# A minibinder against Aerococcaceae dihydrofolate reductase

The starting design was a 73-residue minibinder that sat with its first helix against dihydrofolate reductase from Aerococcaceae.

Target sequence: MIYFVYAQDLQGGIGFQGNLPWHLPNDLKFFKATTMGHTMLMGRKTFEAMDCRLLPGRKTIVMTQQANYGQDIAGLQVLHTVPEILALAESEDIYIIGGAQIFDLFWDQVDVIYRTVIEATFTCDTHVKNLDPKLWRLVKIEVYEKSPTNPYRHRIEVWVRLDKEERKGGLND

Starting design: MKPYLLSYGLYILLLDFVDEEDFDEITLAYKDENGKVYFFSKSPEVLEILKEVAEKLGFEYELFEGRMKDFVQ

Computed backbone of the complex, before any changes:
Amino acid sequence: MIYFVYAQDLQGGIGFQGNLPWHLPNDLKFFKATTMGHTMLMGRKTFEAMDCRLLPGRKTIVMTQQANYGQDIAGLQVLHTVPEILALAESEDIYIIGGAQIFDLFWDQVDVIYRTVIEATFTCDTHVKNLDPKLWRLVKIEVYEKSPTNPYRHRIEVWVRLDKEERKGGLND
Amino acid sequence: MKPYLLSYGLYILLLDFVDEEDFDEITLAYKDENGKVYFFSKSPEVLEILKEVAEKLGFEYELFEGRMKDFVQ
């Protein structure tokens, strides 16, 4: 199955100049807990933002068009095409963690979305699409009040893609 | 000083080297365009842990006791 994991502001903003515009430790703890023991997929810029380092306990795949990218990095898997990822997704769960271009590439393929919605608006240059409730079902939500260590009210949501039969049940004749 | 931007990669790295209680004591961490890291915490103990992590990971660093707003002119 294919999963997305991301945090956004009220306007769908997910980043600014390759960084997060917020400080929210609870979201980062959720990211670590959700990805631990799983395969992560990310774009080149996201991997470079992590200083080209592999995170312990998680398999890393970088998707890029650069043919020889990262061949000197032990333990890194590099794939180049959507079909390669879809083939791998037949045998293992793939957690896509960004950036926006990678989310866009797999938008029609993603089965489950873990998203944090921060109840604020930030300056962002990078955005993710909205979740249409006719196409997606919210199956879990947990609300967190702001605190000294997490200065924004936020919610962590789990959404599952509706099949065509479920979507028809939501339409008015 | 420029507005704070969370260095996504820096915070993710810190989570794997700093336990969750000490991570909560970080009031800000960011990395500038030259790769130097800046750590803010009200806890001198946490700043010492962050120094050791920065040295292990090969970052040039600077430490500040408090919040960034306490150092902005």
């Amino acid at each position: 199955m294919i999963y997305f994991v991301y945090a956004q502001d009220l306007q769908g903003g997910i980043g600014f100049q390759g960084n997060l515009p917020w400080h929210l430790p609870n979201d980062l703890k959720f990211f670590k807990a959700t990805t631990m023991g799983h395969t992560m997929l990310m774009g080149r810029k996201t991997f470079e933002a992590m200083d080209c380092r592999l995170l312990p306990g998680r398999k890393t795949i970088v998707m890029t068009q650069q043919a020889n990218y990262g061949q000197d990095i032990a333990g890194l898997q590099v794939l180049h095409t959507v079909p390669e990822i879809l083939a791998l997704a037949e045998s293992e769960d793939i957690y896509i963690i960004g950036g926006a271009q990678i989310f866009d590439l797999f938008w029609d393929q993603v089965d489950v979305i873990y998203r944090t919605v921060i109840e604020a608006t930030f300056t962002c240059d990078t955005h993710v699409k909205n979740l249409d409730p006719k196409l997606w079902r919210l199956v879990k939500i947990e609300v967190y009040e702001k605190s000294p260590t997490n200065p924004y009210r936020h919610r962590i949501e789990v959404w599952v893609r509706l099949d065509k039969e479920e979507r028809k049940g939501g339409l008015n004749d | 000083m420029k507005p704070y931007l969370l260095s996504y990669g820096l915070y993710i790295l810190l989570l794997d080297f700093v336990d969750e209680e000490d991570f909560d004591e970080i009031t800000l961490a960011y990395k500038d365009e030259n790769g130097k890291v800046y750590f803010f915490s009200k806890s001198p103990e946490v700043l010492e842990i962050l120094k050791e992590v920065a040295e292990k990971l090969g970052f040039e660093y600077e430490l500040f006791e408090g919040r960034m707003k306490d150092f902005v002119q």

Along that helix, Tyr8, Tyr11, Ile12 and Leu15 met a hydrophobic surface formed by the target's Leu20, Leu28, Phe31 and Leu55, while Asp16 paired with target Lys32 and Arg58. The second helix lay against target Pro25 and Lys29, and the third reached target Arg53. All structures and binding effects described here were computed, with none measured in a laboratory.

## Trial 1: Tyr8 to Met and Ile26 to Gln

The binder's Tyr8 rested on target Leu20, and Ile26, in a loop, hydrogen-bonded through its backbone to target His23. With both replaced, the variant was predicted to be a far weaker binder than the start. It could not be placed reliably on the target, and neither replacement could be blamed alone. The start remained the incumbent, the best design so far.

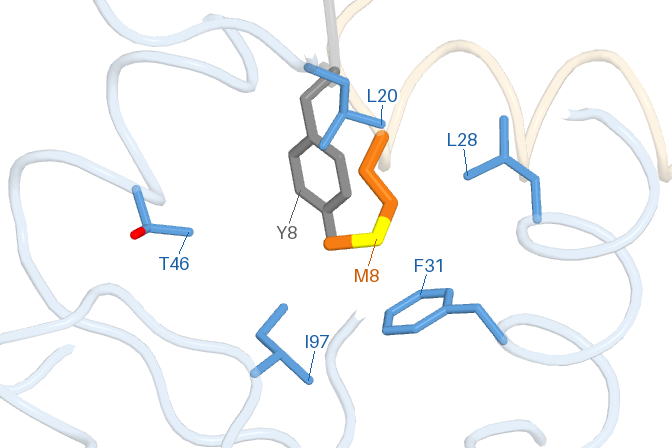
Tyr8 to Met, with the old side chain gray, the new one orange, and target Leu20, Leu28, Phe31, Thr46 and Ile97 blue. Only one of the repeated predictions is pictured each time, with dashes for its possible hydrogen bonds; the text counts only contacts that most of the models share.

## Trial 2: Asp16 to Glu

Asp16, on the first helix, formed salt bridges with target Lys32 and Arg58 and touched Pro56. Modeling suggested that, upon replacement with Glu, the binder gained affinity. Glu16 kept those contacts and also packed against Lys32, while binder Leu6 gained a backbone hydrogen bond to target Asn19. The extra methylene probably let the acid reach its partners more comfortably. Glu16 was carried forward.

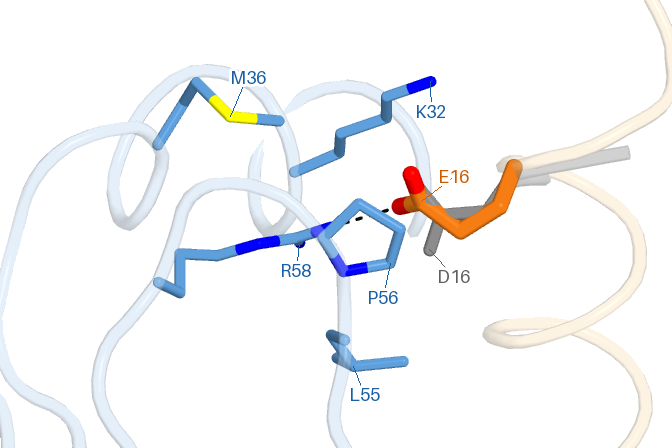
Asp16 to Glu, beside target Lys32, Pro56 and Arg58.

## Trial 3: Ile26 to Leu and Leu57 to Trp

Ile26 made its backbone bond to target His23, while Leu57, on the third helix, lay against target Arg53 and hydrogen-bonded to it through the backbone. Edited at both positions, the binder was expected to bind much less strongly than the incumbent. No dependable pose emerged to show which replacement was responsible, and both were dropped.

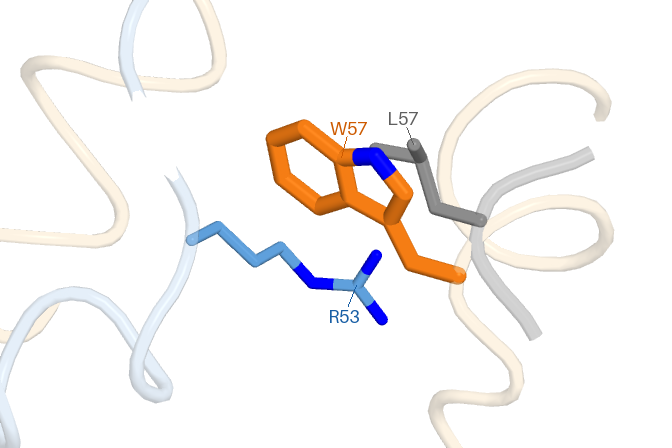
Leu57 to Trp, beside target Arg53.

## Trial 4: Leu28 to Gly

The binder's own Leu28, on its first strand, only grazed target His23. With Gly there, the binder was predicted to grip the target better. Gly28 was just as peripheral, but contacts shifted near the binder's N-terminus: Leu6 traded its bond to target Asn19 for a backbone-to-backbone bond with Leu20 and settled against His23. Removing the side chain may have given that loop room to seat itself. Gly28 was kept.

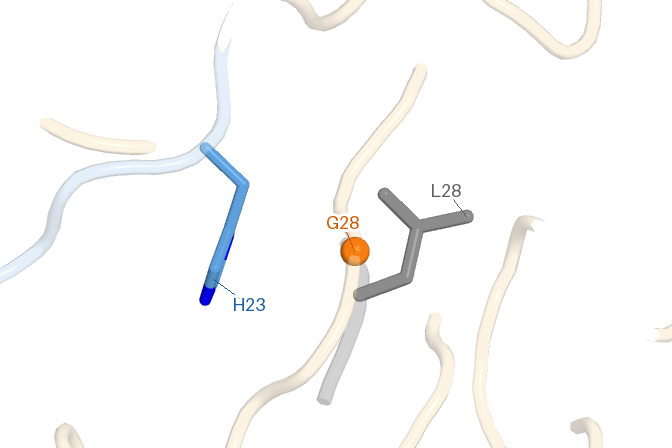
Binder Leu28 to Gly, near target His23.

## Trial 5: Tyr8 to Arg

In the incumbent, Tyr8 touched target Leu20 and Leu28. Replacing it with Arg strongly favored binding in the model. Arg8 still lay along Leu20 and added a hydrogen bond to the backbone of target Ile97. Its aliphatic stem plausibly suited the hydrophobic surroundings while its tip reached a polar partner that Tyr had not engaged. This variant became the incumbent.

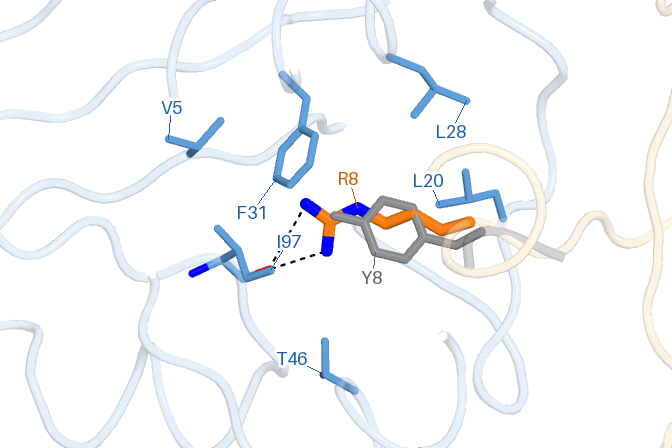
Tyr8 to Arg, among target Val5, Leu20, Leu28, Phe31 and Ile97.

## Trial 6: Leu57 to Glu

Leu57 held target Arg53 through packing and a backbone hydrogen bond. In silico, the Glu variant's affinity declined relative to the incumbent. Although an acid might have paired with Arg53, Glu57 found no lasting contact, and the pose shifted. Leucine's nonpolar packing apparently mattered more than a complementary charge, and Leu57 stayed.

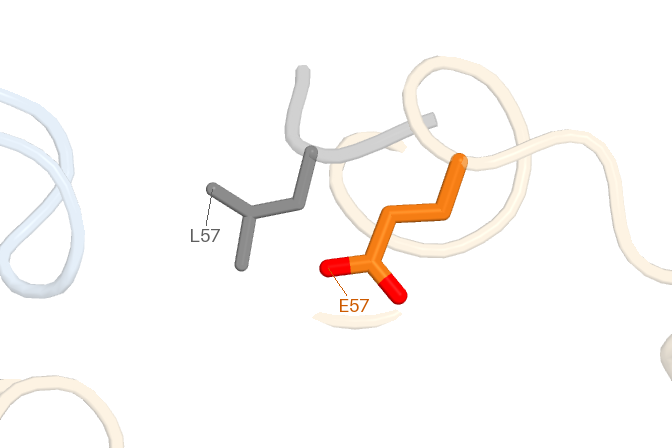
Leu57 to Glu, with the old binder laid onto the new pose.

## Trial 7: Ile26 to Leu

Ile26, bonded through its backbone to target His23, was now replaced alone. The Leu variant was predicted to be about as effective a binder as the incumbent, which was retained. The bond survived, as suited a contact made by the main chain. This pointed to Trp57 as the likelier problem in trial 3, although the rest of the design had since changed.

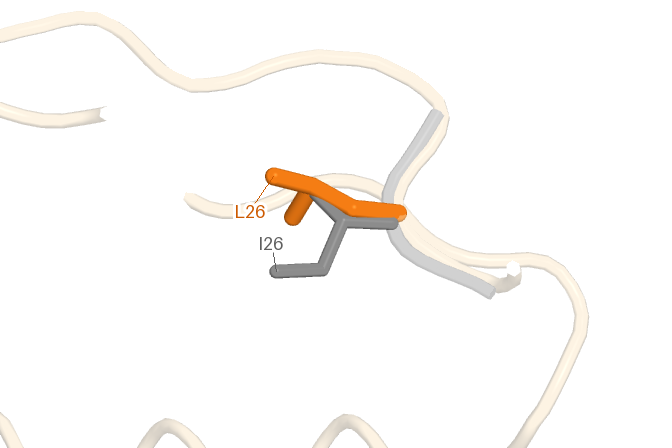
Ile26 to Leu in the binder.

## Trial 8: Leu10 to Ala

Leu10, on the first helix, made only glancing contact with target Ala49. Modeling suggested that, upon replacement with Ala, the binder lost a great deal of affinity. Ala10 brushed target Ala49 and Met50, and binder Leu5 moved from target Phe16 and Asn19 to Trp22 and His23. The local contacts did not explain so large a loss; Leu10 may have supported the binder's own structure. Ala10 was discarded.

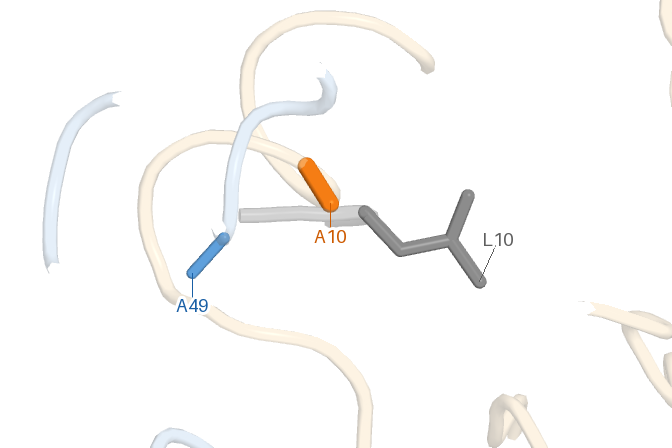
Leu10 to Ala, near target Ala49.

## Trial 9: Tyr11 to Met and Tyr30 to Asn

Tyr11, on the first helix, hydrogen-bonded to target His23 and pressed against His23 and Leu28; Tyr30, on the first strand, scarcely reached target Asn19. With both edited, the binder was expected to bind more strongly. Met11 kept only the contact with target Leu28, Asn30 had no steady partner, and binder Leu6 gained packing on target Leu20. Several other contacts disappeared, so the reason for the gain was unclear and neither replacement could take the credit. Both were carried forward.

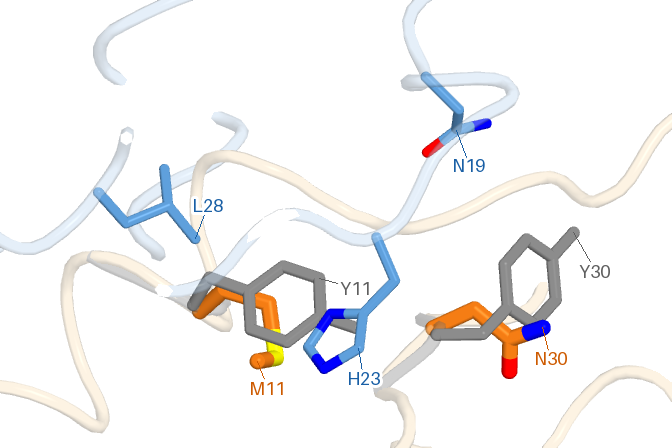
Tyr11 to Met and Tyr30 to Asn, with target Asn19, His23 and Leu28.

## Trial 10: Leu10 to Trp

Leu10 still sat at the fringe of target Ala49. With Trp in its place, the modelled binder gripped the target worse. Trp10 gained a backbone-to-backbone bond with Ala49, but binder Leu57 lost its bond to target Arg53. With both smaller and larger residues faring worse, leucine's size seemed to suit the position, and it was retained.

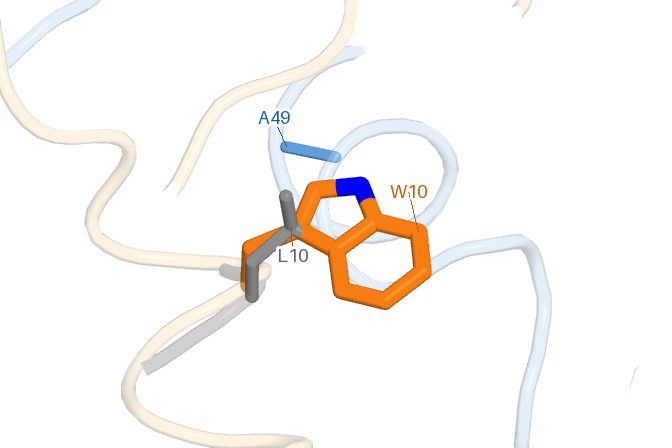
Leu10 to Trp, near target Ala49.

## Trial 11: Leu57 to Arg

Leu57 again offered its packing and backbone bond to target Arg53. Applied to the incumbent, replacement with Arg was computed to disfavor binding heavily. Arg57 left Arg53 and merely skimmed target Asn19, while binder Leu5 and Leu6 lost some of their packing. Charge repulsion may have compounded the loss of leucine's fit. The incumbent stood.

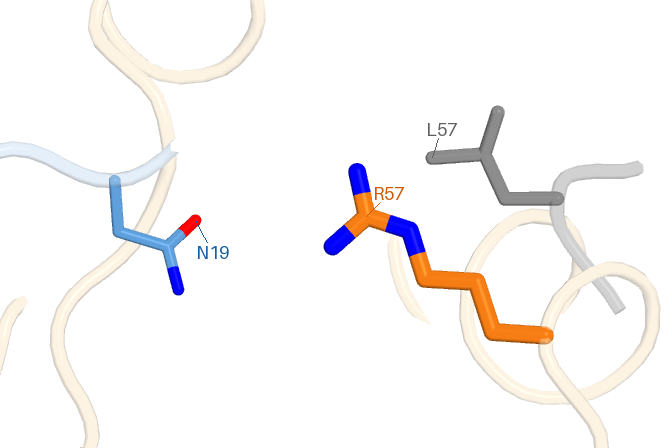
Leu57 to Arg, near target Asn19, with the old binder laid onto the new pose.

## Trial 12: Glu16 to Tyr

Glu16 formed salt bridges with target Lys32 and Arg58 and leaned on Lys32 and Pro56. In silico, the Tyr variant's affinity fell far below the incumbent's. The ring touched target Lys32, Leu55, Pro56 and Arg58, and the residue hydrogen-bonded to Arg58, but the salt bridges were gone. Broader packing apparently could not replace a negative charge at this basic patch, so Glu16 stayed.

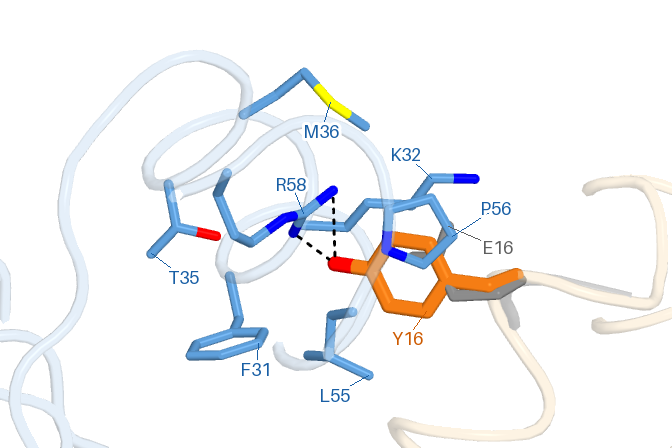
Glu16 to Tyr, among target Lys32, Leu55, Pro56 and Arg58.

## Trial 13: Arg8 to Trp

Arg8 ran along target Leu20 and bonded to the backbone of Ile97. The Trp variant was predicted to be a roughly equally effective binder. Trp8 gave up the hydrogen bond but nestled among target Leu20, Phe31, Thr46, Met50 and Ile97. Wider hydrophobic contact probably made up the difference, suggesting a second way to fill this pocket. The incumbent kept Arg8.

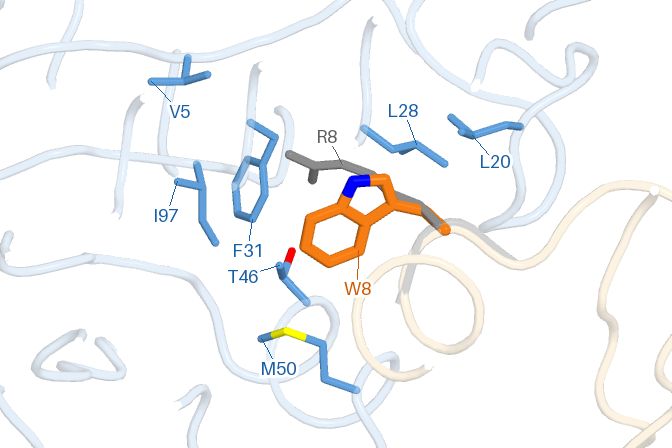
Arg8 to Trp, among target Leu20, Phe31, Thr46, Met50 and Ile97.

## Trial 14: Asp24 to Tyr

Asp24, on the second helix, made a salt bridge with target Lys29. Modeling suggested that, upon replacement with Tyr, the binder lost much of its affinity. Its placement was too uncertain for contacts to be read. Loss of the charge pair and the added bulk were both possible causes, and Tyr24 was rejected.

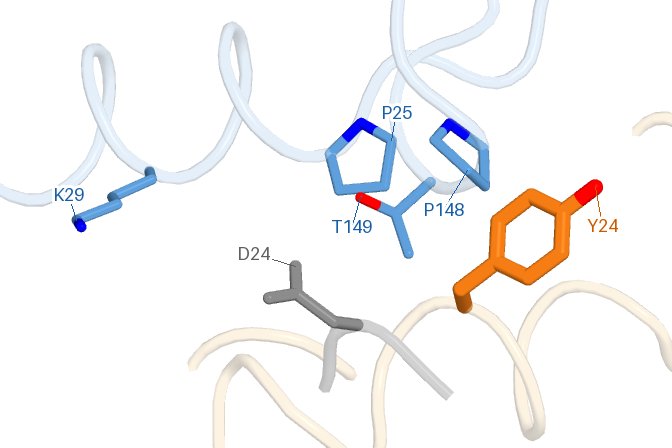
Asp24 to Tyr, with target Pro25, Lys29, Pro148 and Thr149.

## Trial 15: Phe23 to Glu

Phe23, also on the second helix, covered target Pro25 and Leu28. Edited to Glu, the binder was expected to bind far less strongly. Glu23 touched target Lys29 instead; binder Leu15 and Glu20 lost contact with that lysine, and Glu16 lost its salt bridge to target Lys32. The acid probably left a hydrophobic patch uncovered and unsettled its neighbors. Phe23 was retained.

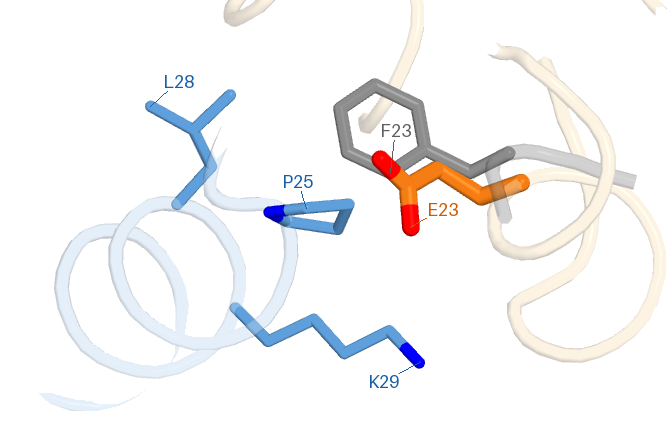
Phe23 to Glu, beside target Pro25, Leu28 and Lys29.

## Trial 16: Tyr4 to Phe

Tyr4, in the N-terminal loop, lay against target Pro21, Trp22 and His23. With Phe there, the binder was predicted to grip the target about the same. Phe4 held no persistent contact, which suggested that the tyrosine's packing contributed little. The incumbent was unchanged.

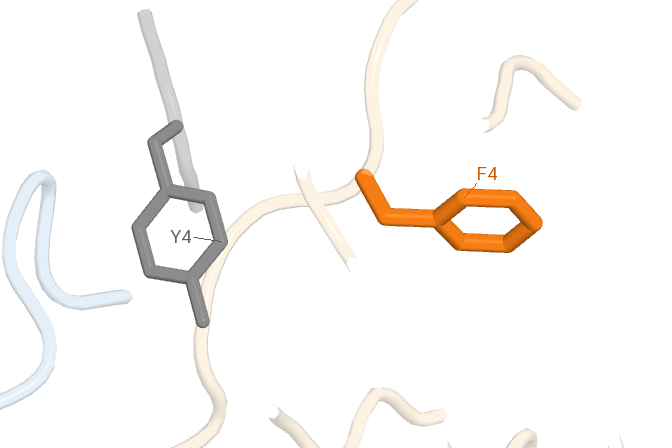
Tyr4 to Phe, with the old binder laid onto the new pose.

## Trial 17: Leu57 to Asp and Phe59 to Arg

Leu57 engaged target Arg53, and Phe59, in the following loop, rested on target Asp51. Applied together, the replacements strongly disfavored binding in the model. Neither new residue kept a stable target contact, despite carrying the opposite charge to the former partner, and binder Leu5 and Leu6 lost some packing. The result fitted a preference for leucine at position 57, though Arg59's share could not be separated. Both were dropped.

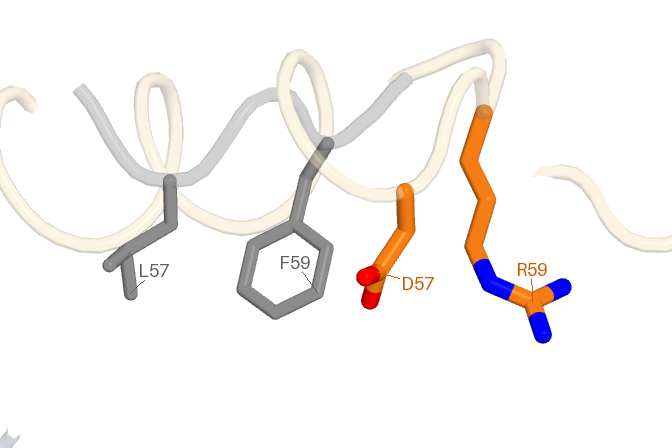
Leu57 to Asp and Phe59 to Arg, with the old binder laid onto the new pose.

## The final design

The best design was the incumbent from trial 9, predicted to bind far better than the start. It carried Tyr8 to Arg, Tyr11 to Met, Asp16 to Glu, Leu28 to Gly and Tyr30 to Asn.

Final sequence: MKPYLLSRGLMILLLEFVDEEDFDEITGANKDENGKVYFFSKSPEVLEILKEVAEKLGFEYELFEGRMKDFVQ

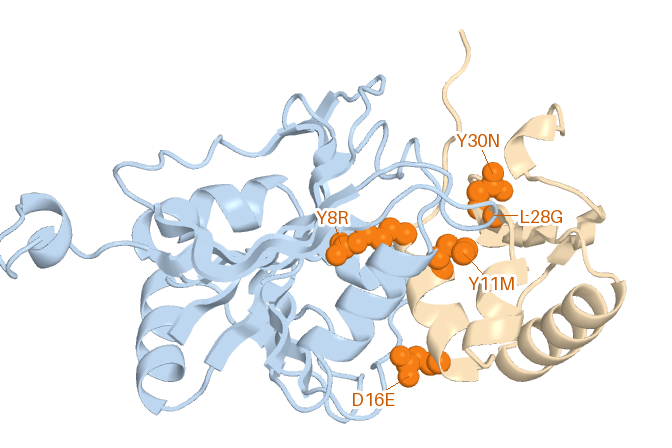
The final complex, with the target pale blue, the binder pale orange and the side chains that differ from the start as orange spheres.

## What the predictions favored

The first helix carried the center of the interface. At binder position 8, the predictions favored a large side chain reaching target Ile97, either Arg with a hydrogen bond or Trp with broad packing. At position 16 they favored an acid facing target Lys32 and Arg58, with Glu ahead of Asp. Between them, Met11, Ile12 and Leu15 supplied nonpolar contact, though Met11 was tested only alongside Asn30 and the other two were never varied.

Around that helix, the preferred residues were hydrophobic Phe23 over target Pro25 and Leu28, acidic Asp24 beside target Lys29, and Leu57 against target Arg53. Gly was favored over Leu at binder position 28, while positions 4 and 26 tolerated conservative replacements.

The changes to avoid, by these predictions, were trading the acids at binder positions 16 or 24 for an aromatic ring, putting an acid at 23 or either charge at 57, and shrinking or enlarging Leu10, however little it touched the target.